Target, a thioesterase domain-containing protein from Halioxenophilus aromaticivorans: MVVGVVEDWFSEALNWSFQEMHLEHKLGVPTVSIECQFQSACRIGDTIDFSLTLAHLGNSSCTVHIVAQCQDRPVFDTKNILVLTELSAEALVSRPFPESYREKMKPYLEG

Starting nanobody: DVQLQASGGGSVQAGGSLRLSCVASQNISRFYNMGWYRQVPGSQRERVALIRGRRTDYAGSVEGRFTISRDNAKNSIYLQMNNLKPEDSAVYYCRAMRREAYWGQGTQVTVSS

Predicted starting complex, target first:
Amino acid sequence: MVVGVVEDWFSEALNWSFQEMHLEHKLGVPTVSIECQFQSACRIGDTIDFSLTLAHLGNSSCTVHIVAQCQDRPVFDTKNILVLTELSAEALVSRPFPESYREKMKPYLEG
Amino acid sequence: DVQLQASGGGSVQAGGSLRLSCVASQNISRFYNMGWYRQVPGSQRERVALIRGRRTDYAGSVEGRFTISRDNAKNSIYLQMNNLKPEDSAVYYCRAMRREAYWGQGTQVTVSS
């Protein structure tokens, strides 16, 4: 599932698990927009490979571009907009990505 | 463009070890998903090992015997293959994926009984 790929990326590539983000930093990264295009189907038993890049990296938001392939055949393409937000607020309050994590995100930028 | 150079293949007897290397022409920190695949003539290419960030995943047939690793400073990924079996004989390919997949040229591994 695409949500799981994003969570794994934060944890395993950025070293910033959702648990640490929520409990230690009092922040979250809710998805505010999703665009998805299905391009083909997989068969039962097929292995799906996911890639992740950033289509955009702003001060408090990013657009995560996930491409799913099955043996190099494209299956779906999604773009998810995430916003770093404060958990304590009842309304959505954005916060800038900390510089250390922003630096880890930059290599994934497209173009 | 990304170019991948795979090496380290060869012939070994069953029970032996080999270490495959894959060097990229670009900084591999740009790739979330990299891995090793293998192919026997006449068969589909099969996934052997993946590394996604710090997460590793292995085909069941190689789990416990093979280890994928990543060294961003050397722009390389590796596959340490221990306790090799004749069934492991194949051409091994490294792969890196962003929006497109990039493949190395493959390196032959031959395990004799």

The site ran from a target helix (Asp8, Trp9, Glu12, Ala13) across strands (Asp49 to Thr53, Val67, Gln69) to the Gln71–Asp72 loop, with Pro107 to Glu110 alongside. Every structure and binding outcome here was computed, not measured. Numbering is sequential along each chain, with no antibody scheme. Changed residues belong to the binder, and the partners they touch to the target.

## Mutant 1

Aspartate went in place of Gly53, threonine in place of Arg54 and lysine in place of Arg98. Gly53 had grazed Glu12 and Ala13, Arg54 had salt-bridged Glu12, and Arg98 had hydrogen-bonded to the Pro107 and Leu109 backbone. This was expected to reduce affinity sharply, and no reliable pose emerged. Trading positive for negative charge near Glu12 may have contributed.

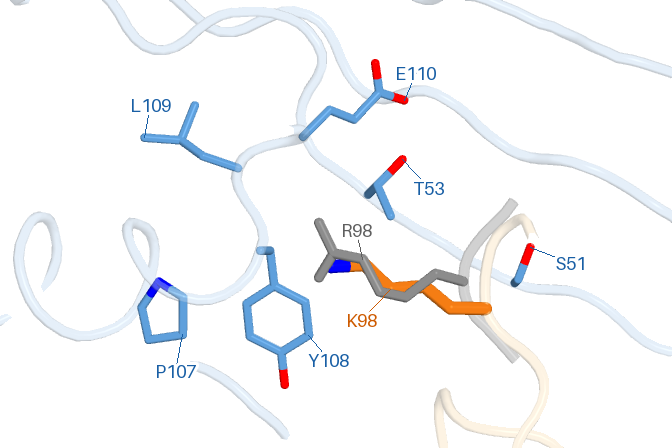
Lysine in place of Arg98 near target Thr53, Pro107 and Leu109, with the old side chain gray, the new orange and the target blue. The close-ups each come from a single predicted structure, whose polar contacts are dashed; only those that persist from model to model count as bonds in the text.

## Mutant 2

This had phenylalanine in place of Tyr32, which lay against Trp9, Ala13, Leu52 and Tyr108, and glycine in place of Arg54, Glu12's partner. The pair was expected to hurt. Phe32 kept Trp9 and Leu52 but otherwise shifted to Val5 and Ser51, while Gly54 only brushed Glu12. Either change could have been responsible.

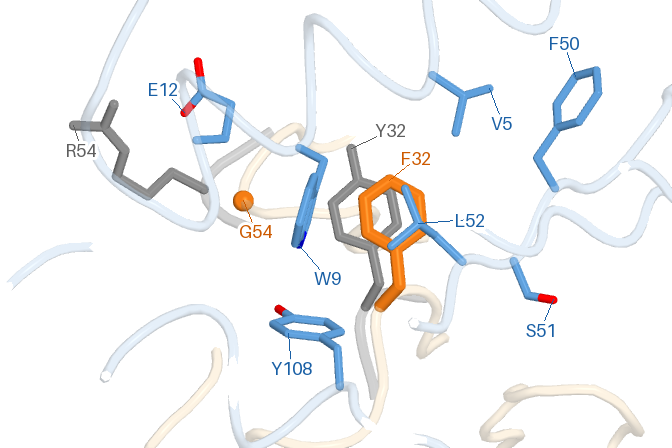
Phenylalanine in place of Tyr32 and glycine in place of Arg54, near target Trp9, Glu12 and Leu52.

## Mutant 3

Alanine in place of Ser29 and serine in place of Arg30 altered two CDR1 residues that skimmed Pro107 and Tyr108. Reduced affinity was expected. Ala29's backbone bonded to Tyr108 and Ser30 met Pro107, but binder Tyr32 lost Ala13 and Tyr108, perhaps the greater cost.

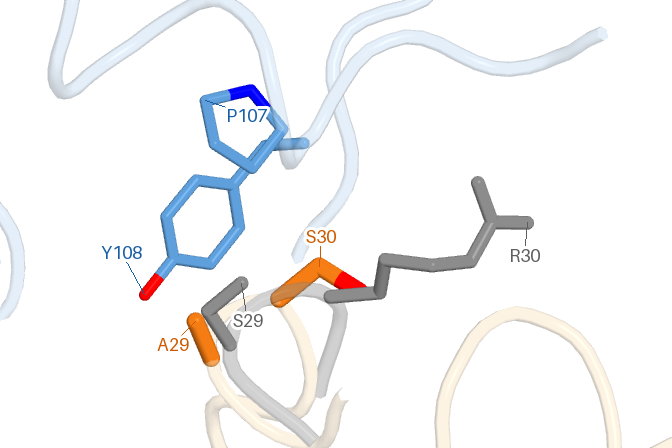
Alanine in place of Ser29 and serine in place of Arg30, beside target Pro107 and Tyr108.

## Mutant 4

Tyrosine went in place of Gly53 and methionine in place of Arg55, both marginal contacts with the helix around Glu12. These were expected to hurt badly, and left no dependable pose. Position 53 may have lacked room for a ring.

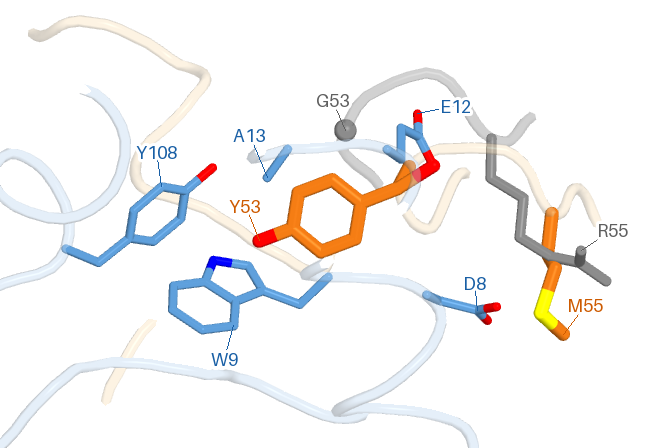
Tyrosine in place of Gly53 and methionine in place of Arg55, near target Asp8, Glu12 and Ala13.

## Mutant 5

Leucine in place of Arg52 and proline in place of Arg55 removed two arginines that lightly touched Glu12, with Arg55 also reaching Asp8. Affinity was expected to fall steeply, and docking was uncertain. The acidic helix may have favored positive charge even at a distance.

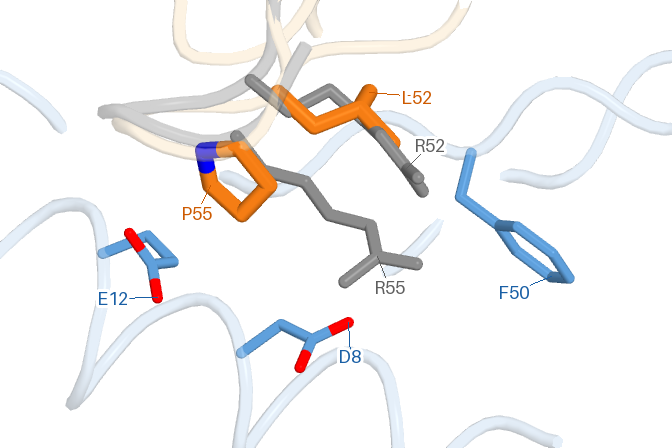
Leucine in place of Arg52 and proline in place of Arg55, overlaid on the earlier pose by target Asp8 and Glu12.

## Mutant 6

Phenylalanine in place of Tyr32, on the Trp9 patch, came with isoleucine in place of Arg55, at the fringe of Asp8 and Glu12. The combination was expected to reduce affinity. Phe32 traded Tyr108 for Asp8, Ile55 rested on both acids, and binder Arg52 bridged to Asp8. A hydrocarbon against carboxylates was plausibly a poor match.

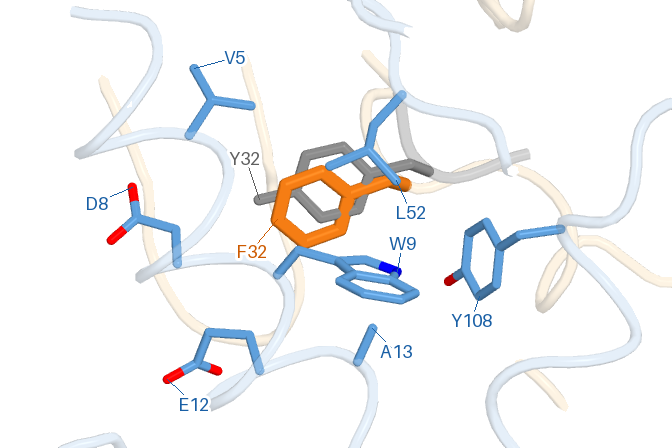
Phenylalanine in place of Tyr32, among target Asp8, Trp9, Ala13 and Leu52.

## Mutant 7

The changes were threonine in place of Arg30, leucine in place of Phe31 and lysine in place of Arg55. The first two had skimmed Tyr108, the third Asp8 and Glu12. They were expected to hurt greatly, with no trustworthy pose. Such faint contacts did not explain the result.

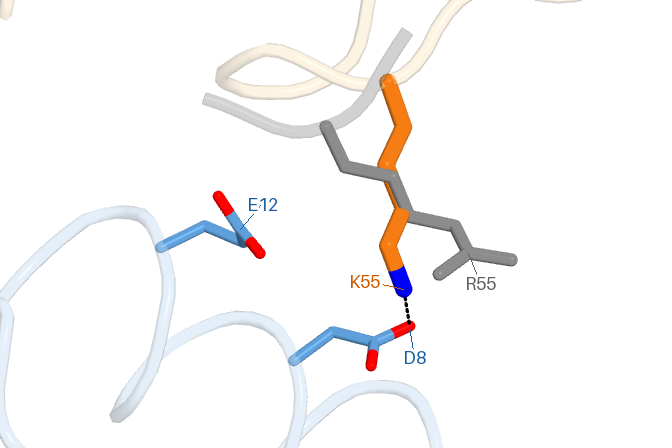
Lysine in place of Arg55, near target Asp8 and Glu12.

## Mutant 8

In CDR3, lysine went in place of Arg99, which leaned on His65 and Glu110, and arginine in place of Glu100, which had no steady partner. This was expected to enhance affinity, and it became the working design. Lys99 kept those contacts and took over binder Arg98's backbone bond to Ser51, while Arg100 grazed Gln69. Added positive charge probably suited the acidic site.

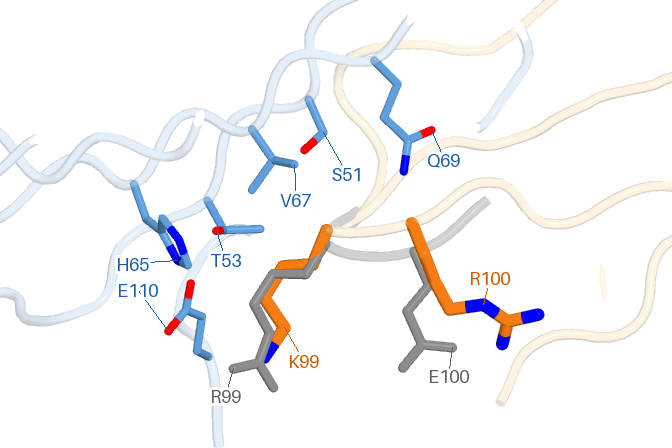
Lysine in place of Arg99 and arginine in place of Glu100, near target Ser51, His65, Gln69 and Glu110.

## Mutant 9

This combined lysine in place of Arg30 (on Pro107), glycine in place of Arg54 (bridging Glu12) and aspartate in place of Met97 (covering Asp49, Phe50, Ser51 and Gln69). The set was expected to help, and all three were carried forward. Lys30 stayed on Pro107, Gly54 gave up the bridge, and Asp97 touched Ser51 but sat near the like-charged Asp49. New hydrogen bonds from binder Arg45 to Gln71 and Arg47 to Ile48 may have compensated, though the contacts hardly explained the gain.

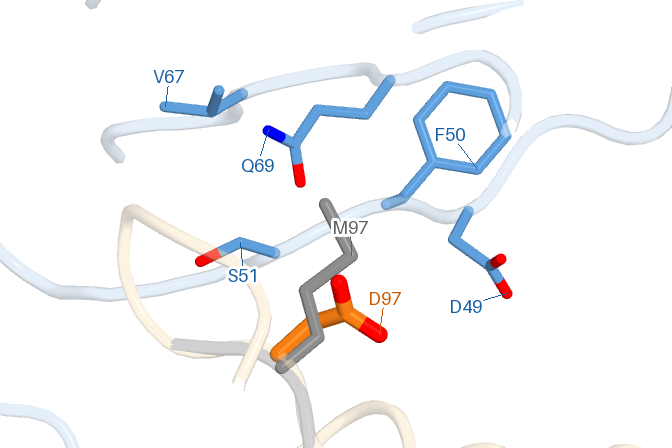
Aspartate in place of Met97, by target Asp49, Phe50, Ser51 and Gln69.

## Mutant 10

Lysine went in place of both Tyr32, which covered Trp9, Ala13 and Leu52, and Arg98, which held the Pro107 and Leu109 backbone. A large reduction in affinity was expected, and no credible pose formed. The hydrophobic patch likely disfavored a charge, and lysine offered fewer hydrogen-bond donors than arginine.

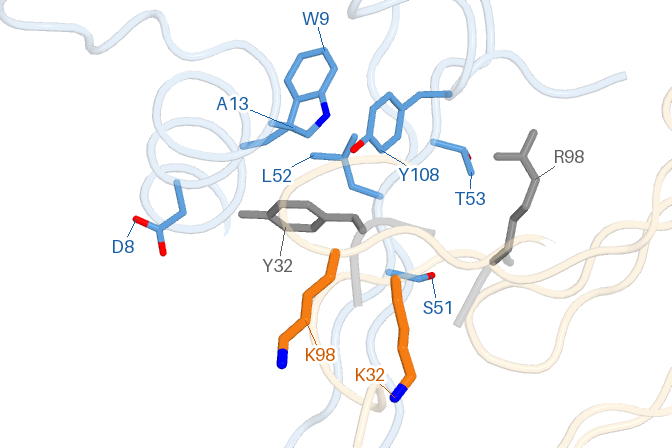
Lysine in place of Tyr32 and Arg98, near target Trp9, Leu52 and Thr53.

## Mutant 11

Phenylalanine in place of Tyr32, which by now also bonded to Trp9's backbone, accompanied glutamate in place of Asp57, which had no steady contact. The pair was expected to enhance affinity and joined the working design. Phe32 packed against Asp8, Trp9, Ala13 and Leu52, Glu57 stayed unengaged, and binder Arg95 lost its bridge to Asp72. The cause was unclear: phenylalanine had also featured in two setbacks, so context probably mattered.

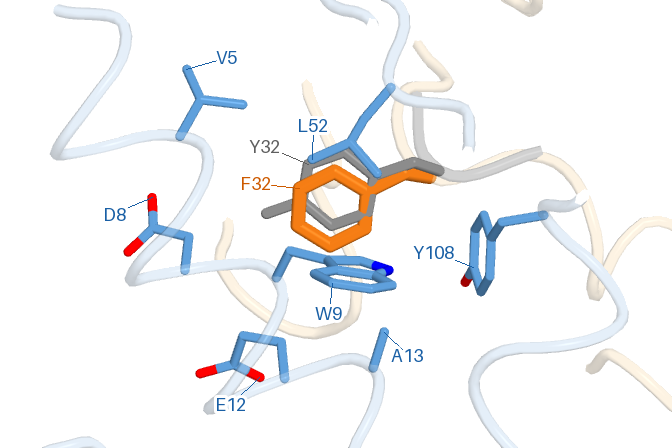
Phenylalanine in place of Tyr32, against target Asp8, Trp9, Ala13 and Leu52.

## Mutant 12

Leucine went in place of Ser29, whose backbone bonded to Tyr108, and of Gly53, just touching Glu12, with alanine in place of Asp97, on Ser51. This was expected to hurt severely, and gave no reliable pose. Crowding by the leucines may have outweighed any relief of repulsion with Asp49.

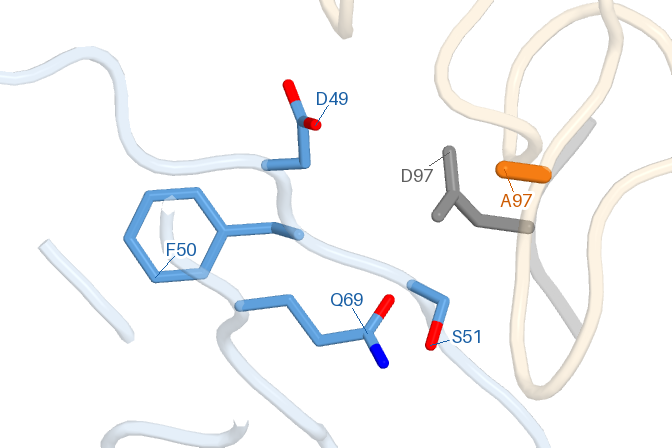
Alanine in place of Asp97, near target Asp49 and Ser51.

## Mutant 13

Leucine in place of Ser29, beside Tyr108, returned with glutamate in place of Arg100, which grazed Gln69. Affinity was expected to drop sharply, with no convincing placement. Binder Asp97 may have made another CDR3 acid costly, though the leucine was equally suspect.

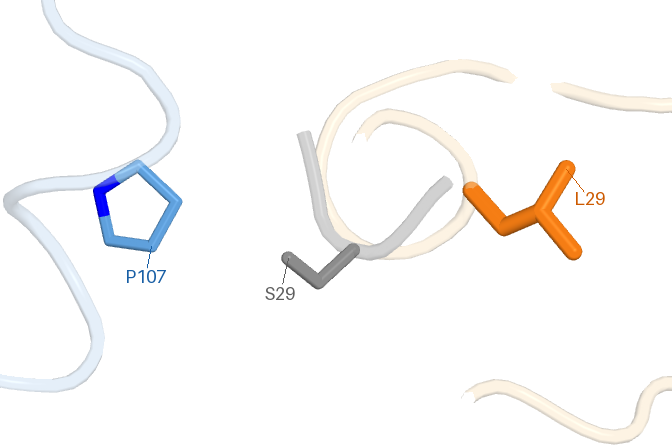
Leucine in place of Ser29, overlaid on the earlier pose near target Pro107.

## Mutant 14

This had glutamine in place of Ser29, Tyr108's partner, and valine in place of Phe32, on the Trp9 patch. It was expected to hurt badly. The nanobody docked differently, with Val32 on the strands around Phe50 and Val67, and Gln29 brushing Asp49, Gln69 and Asp72. Valine was perhaps too small to anchor CDR1 at the helix.

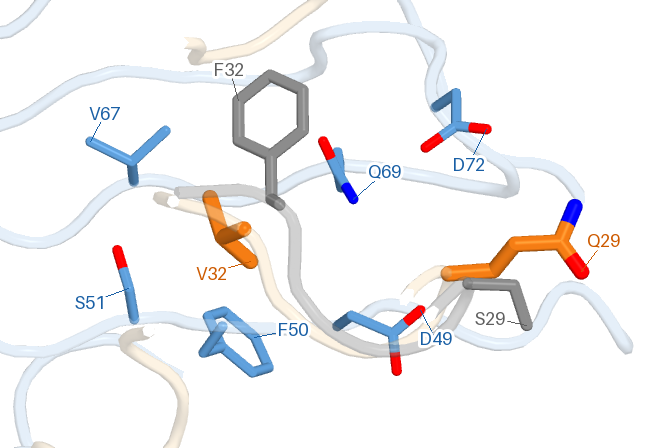
Valine in place of Phe32 and glutamine in place of Ser29, with the old binder overlaid on the new pose by target Asp49, Phe50 and Gln69.

## Mutant 15

Serine went in place of Arg95, which salt-bridged Asp49 and hydrogen-bonded to Gln69 and Gln71, and threonine in place of Ala101, whose backbone bonded to Gln69. These were expected to reduce affinity. Thr101 added a bond to Gln69, but Ser95 held nothing steadily and binder Asn33 lost Asp49. Losing the arginine's network likely dominated.

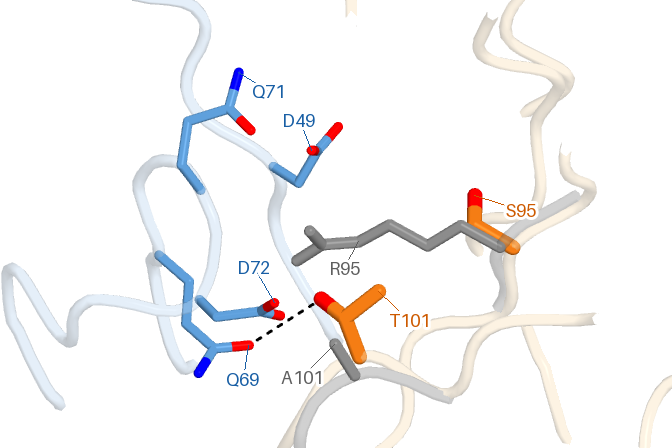
Serine in place of Arg95 and threonine in place of Ala101, near target Asp49, Gln69 and Gln71.

## Mutant 16

The changes were aspartate in place of Asn33 (bonded to Asp49), histidine in place of Asp97 (on Ser51) and methionine in place of Arg98 (bonded to Pro107 and Leu109). Together they were expected to hurt greatly, and no dependable pose resulted. Asp33 could have repelled Asp49, and methionine's side chain could not donate hydrogen bonds.

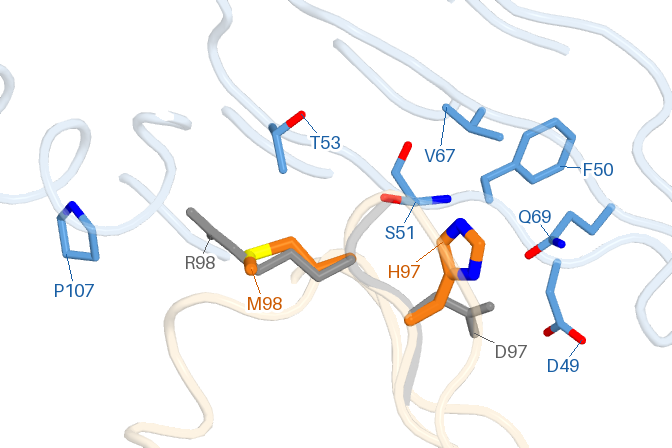
Histidine in place of Asp97 and methionine in place of Arg98, overlaid on the earlier pose near target Asp49, Ser51 and Pro107.

## Mutant 17

Leucine went in place of Lys30, on Pro107, and alanine in place of Arg95, the link to Asp49, Gln69 and Gln71. A steep loss of affinity was expected, with the pose unresolved. This again suggested that Asp49 needed its arginine partner.

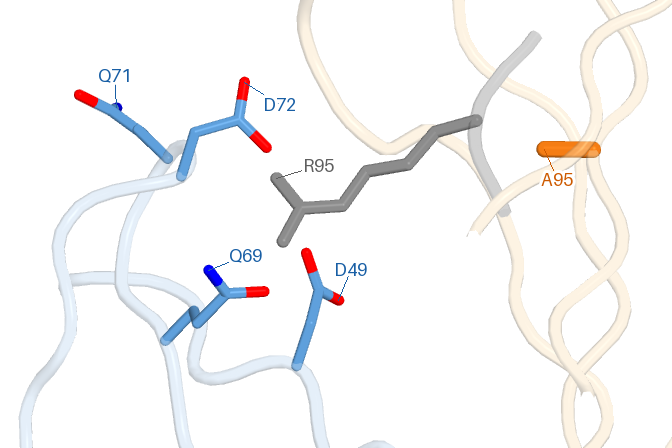
Alanine in place of Arg95, by target Asp49, Gln69 and Gln71.

## Mutant 18

Glutamate went in place of Arg98, which lay on Thr53 and held the Pro107 and Leu109 backbone, and arginine in place of Lys99, which contacted Ser51 and Glu110. This was expected to hurt heavily. Arg99 gained a salt bridge to Glu110, but Glu98 only brushed Ser51 and Thr53, and binder Lys30 and Ala101 lost contacts. Glutamate's inability to donate bonds to backbone carbonyls probably mattered most.

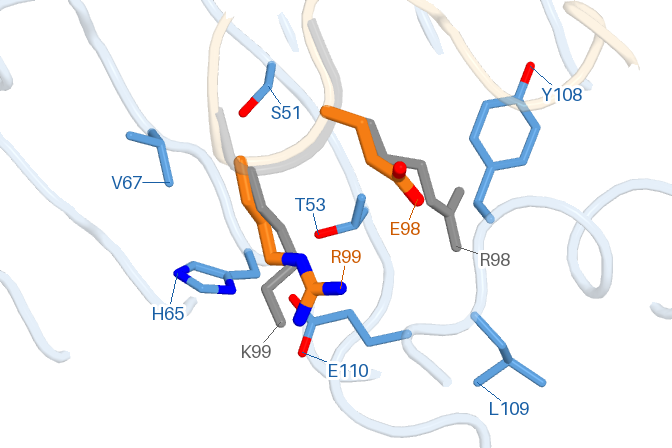
Glutamate in place of Arg98 and arginine in place of Lys99, near target Thr53, Leu109 and Glu110.

## Mutant 19

Methionine went in place of Arg52, by then salt-bridged to Asp8, and tryptophan in place of Arg55, bridged to Asp8 and Glu12. The pair was expected to reduce affinity drastically, and no reliable pose emerged. Neutral side chains presumably left those acids unpaired.

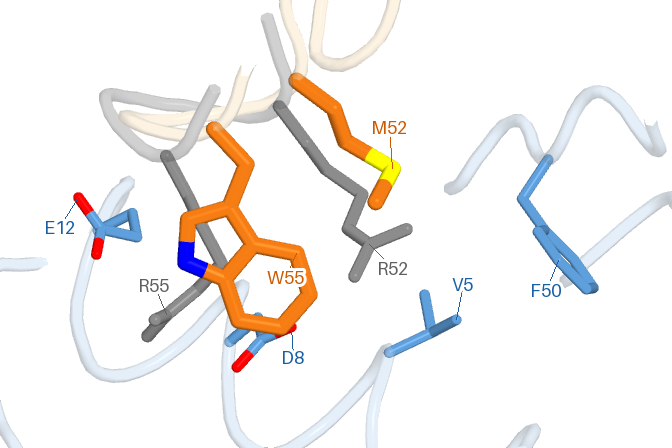
Methionine in place of Arg52 and tryptophan in place of Arg55, near target Asp8 and Glu12.

## The resulting design

Mutant 11 was the best overall, with a confidently modelled interface and far better expected affinity than the start. It carried Lys30, Phe32, Gly54, Glu57, Asp97, Lys99 and Arg100.

Final sequence: DVQLQASGGGSVQAGGSLRLSCVASQNISKFFNMGWYRQVPGSQRERVALIRGGRTEYAGSVEGRFTISRDNAKNSIYLQMNNLKPEDSAVYYCRADRKRAYWGQGTQVTVSS

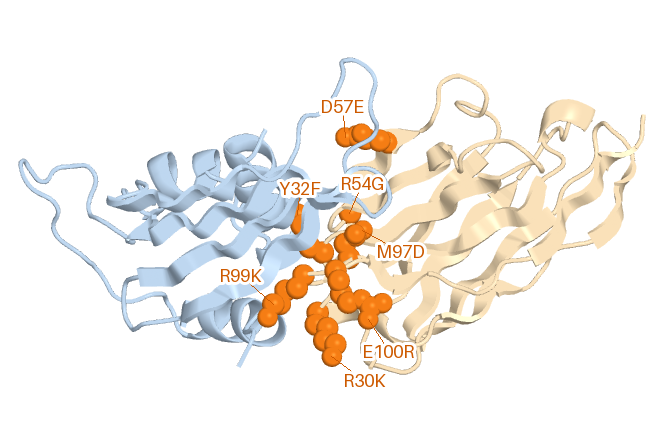
The whole final complex, target pale blue and binder pale orange, with side chains that differ from the start as orange spheres.

Since changes always came in groups, the lessons about single positions were inferences. The predictions favored binder arginines at 52 and 55 facing target Asp8 and Glu12, and an aromatic ring at 32 over target Trp9, Ala13 and Leu52. Target Asp49 was best surrounded by binder Arg95, Arg47, Asn33 and Tyr37, and the target's Pro107 and Leu109 backbone best held by binder Arg98. Binder Arg54's salt bridge proved dispensable, and Asp97 was tolerated beside Asp49.

The predictions argued against enlarging binder Gly53 or Ser29, putting a small or charged residue at 32, and replacing the arginines at 52, 55, 95 or 98, even with lysine where that was tried.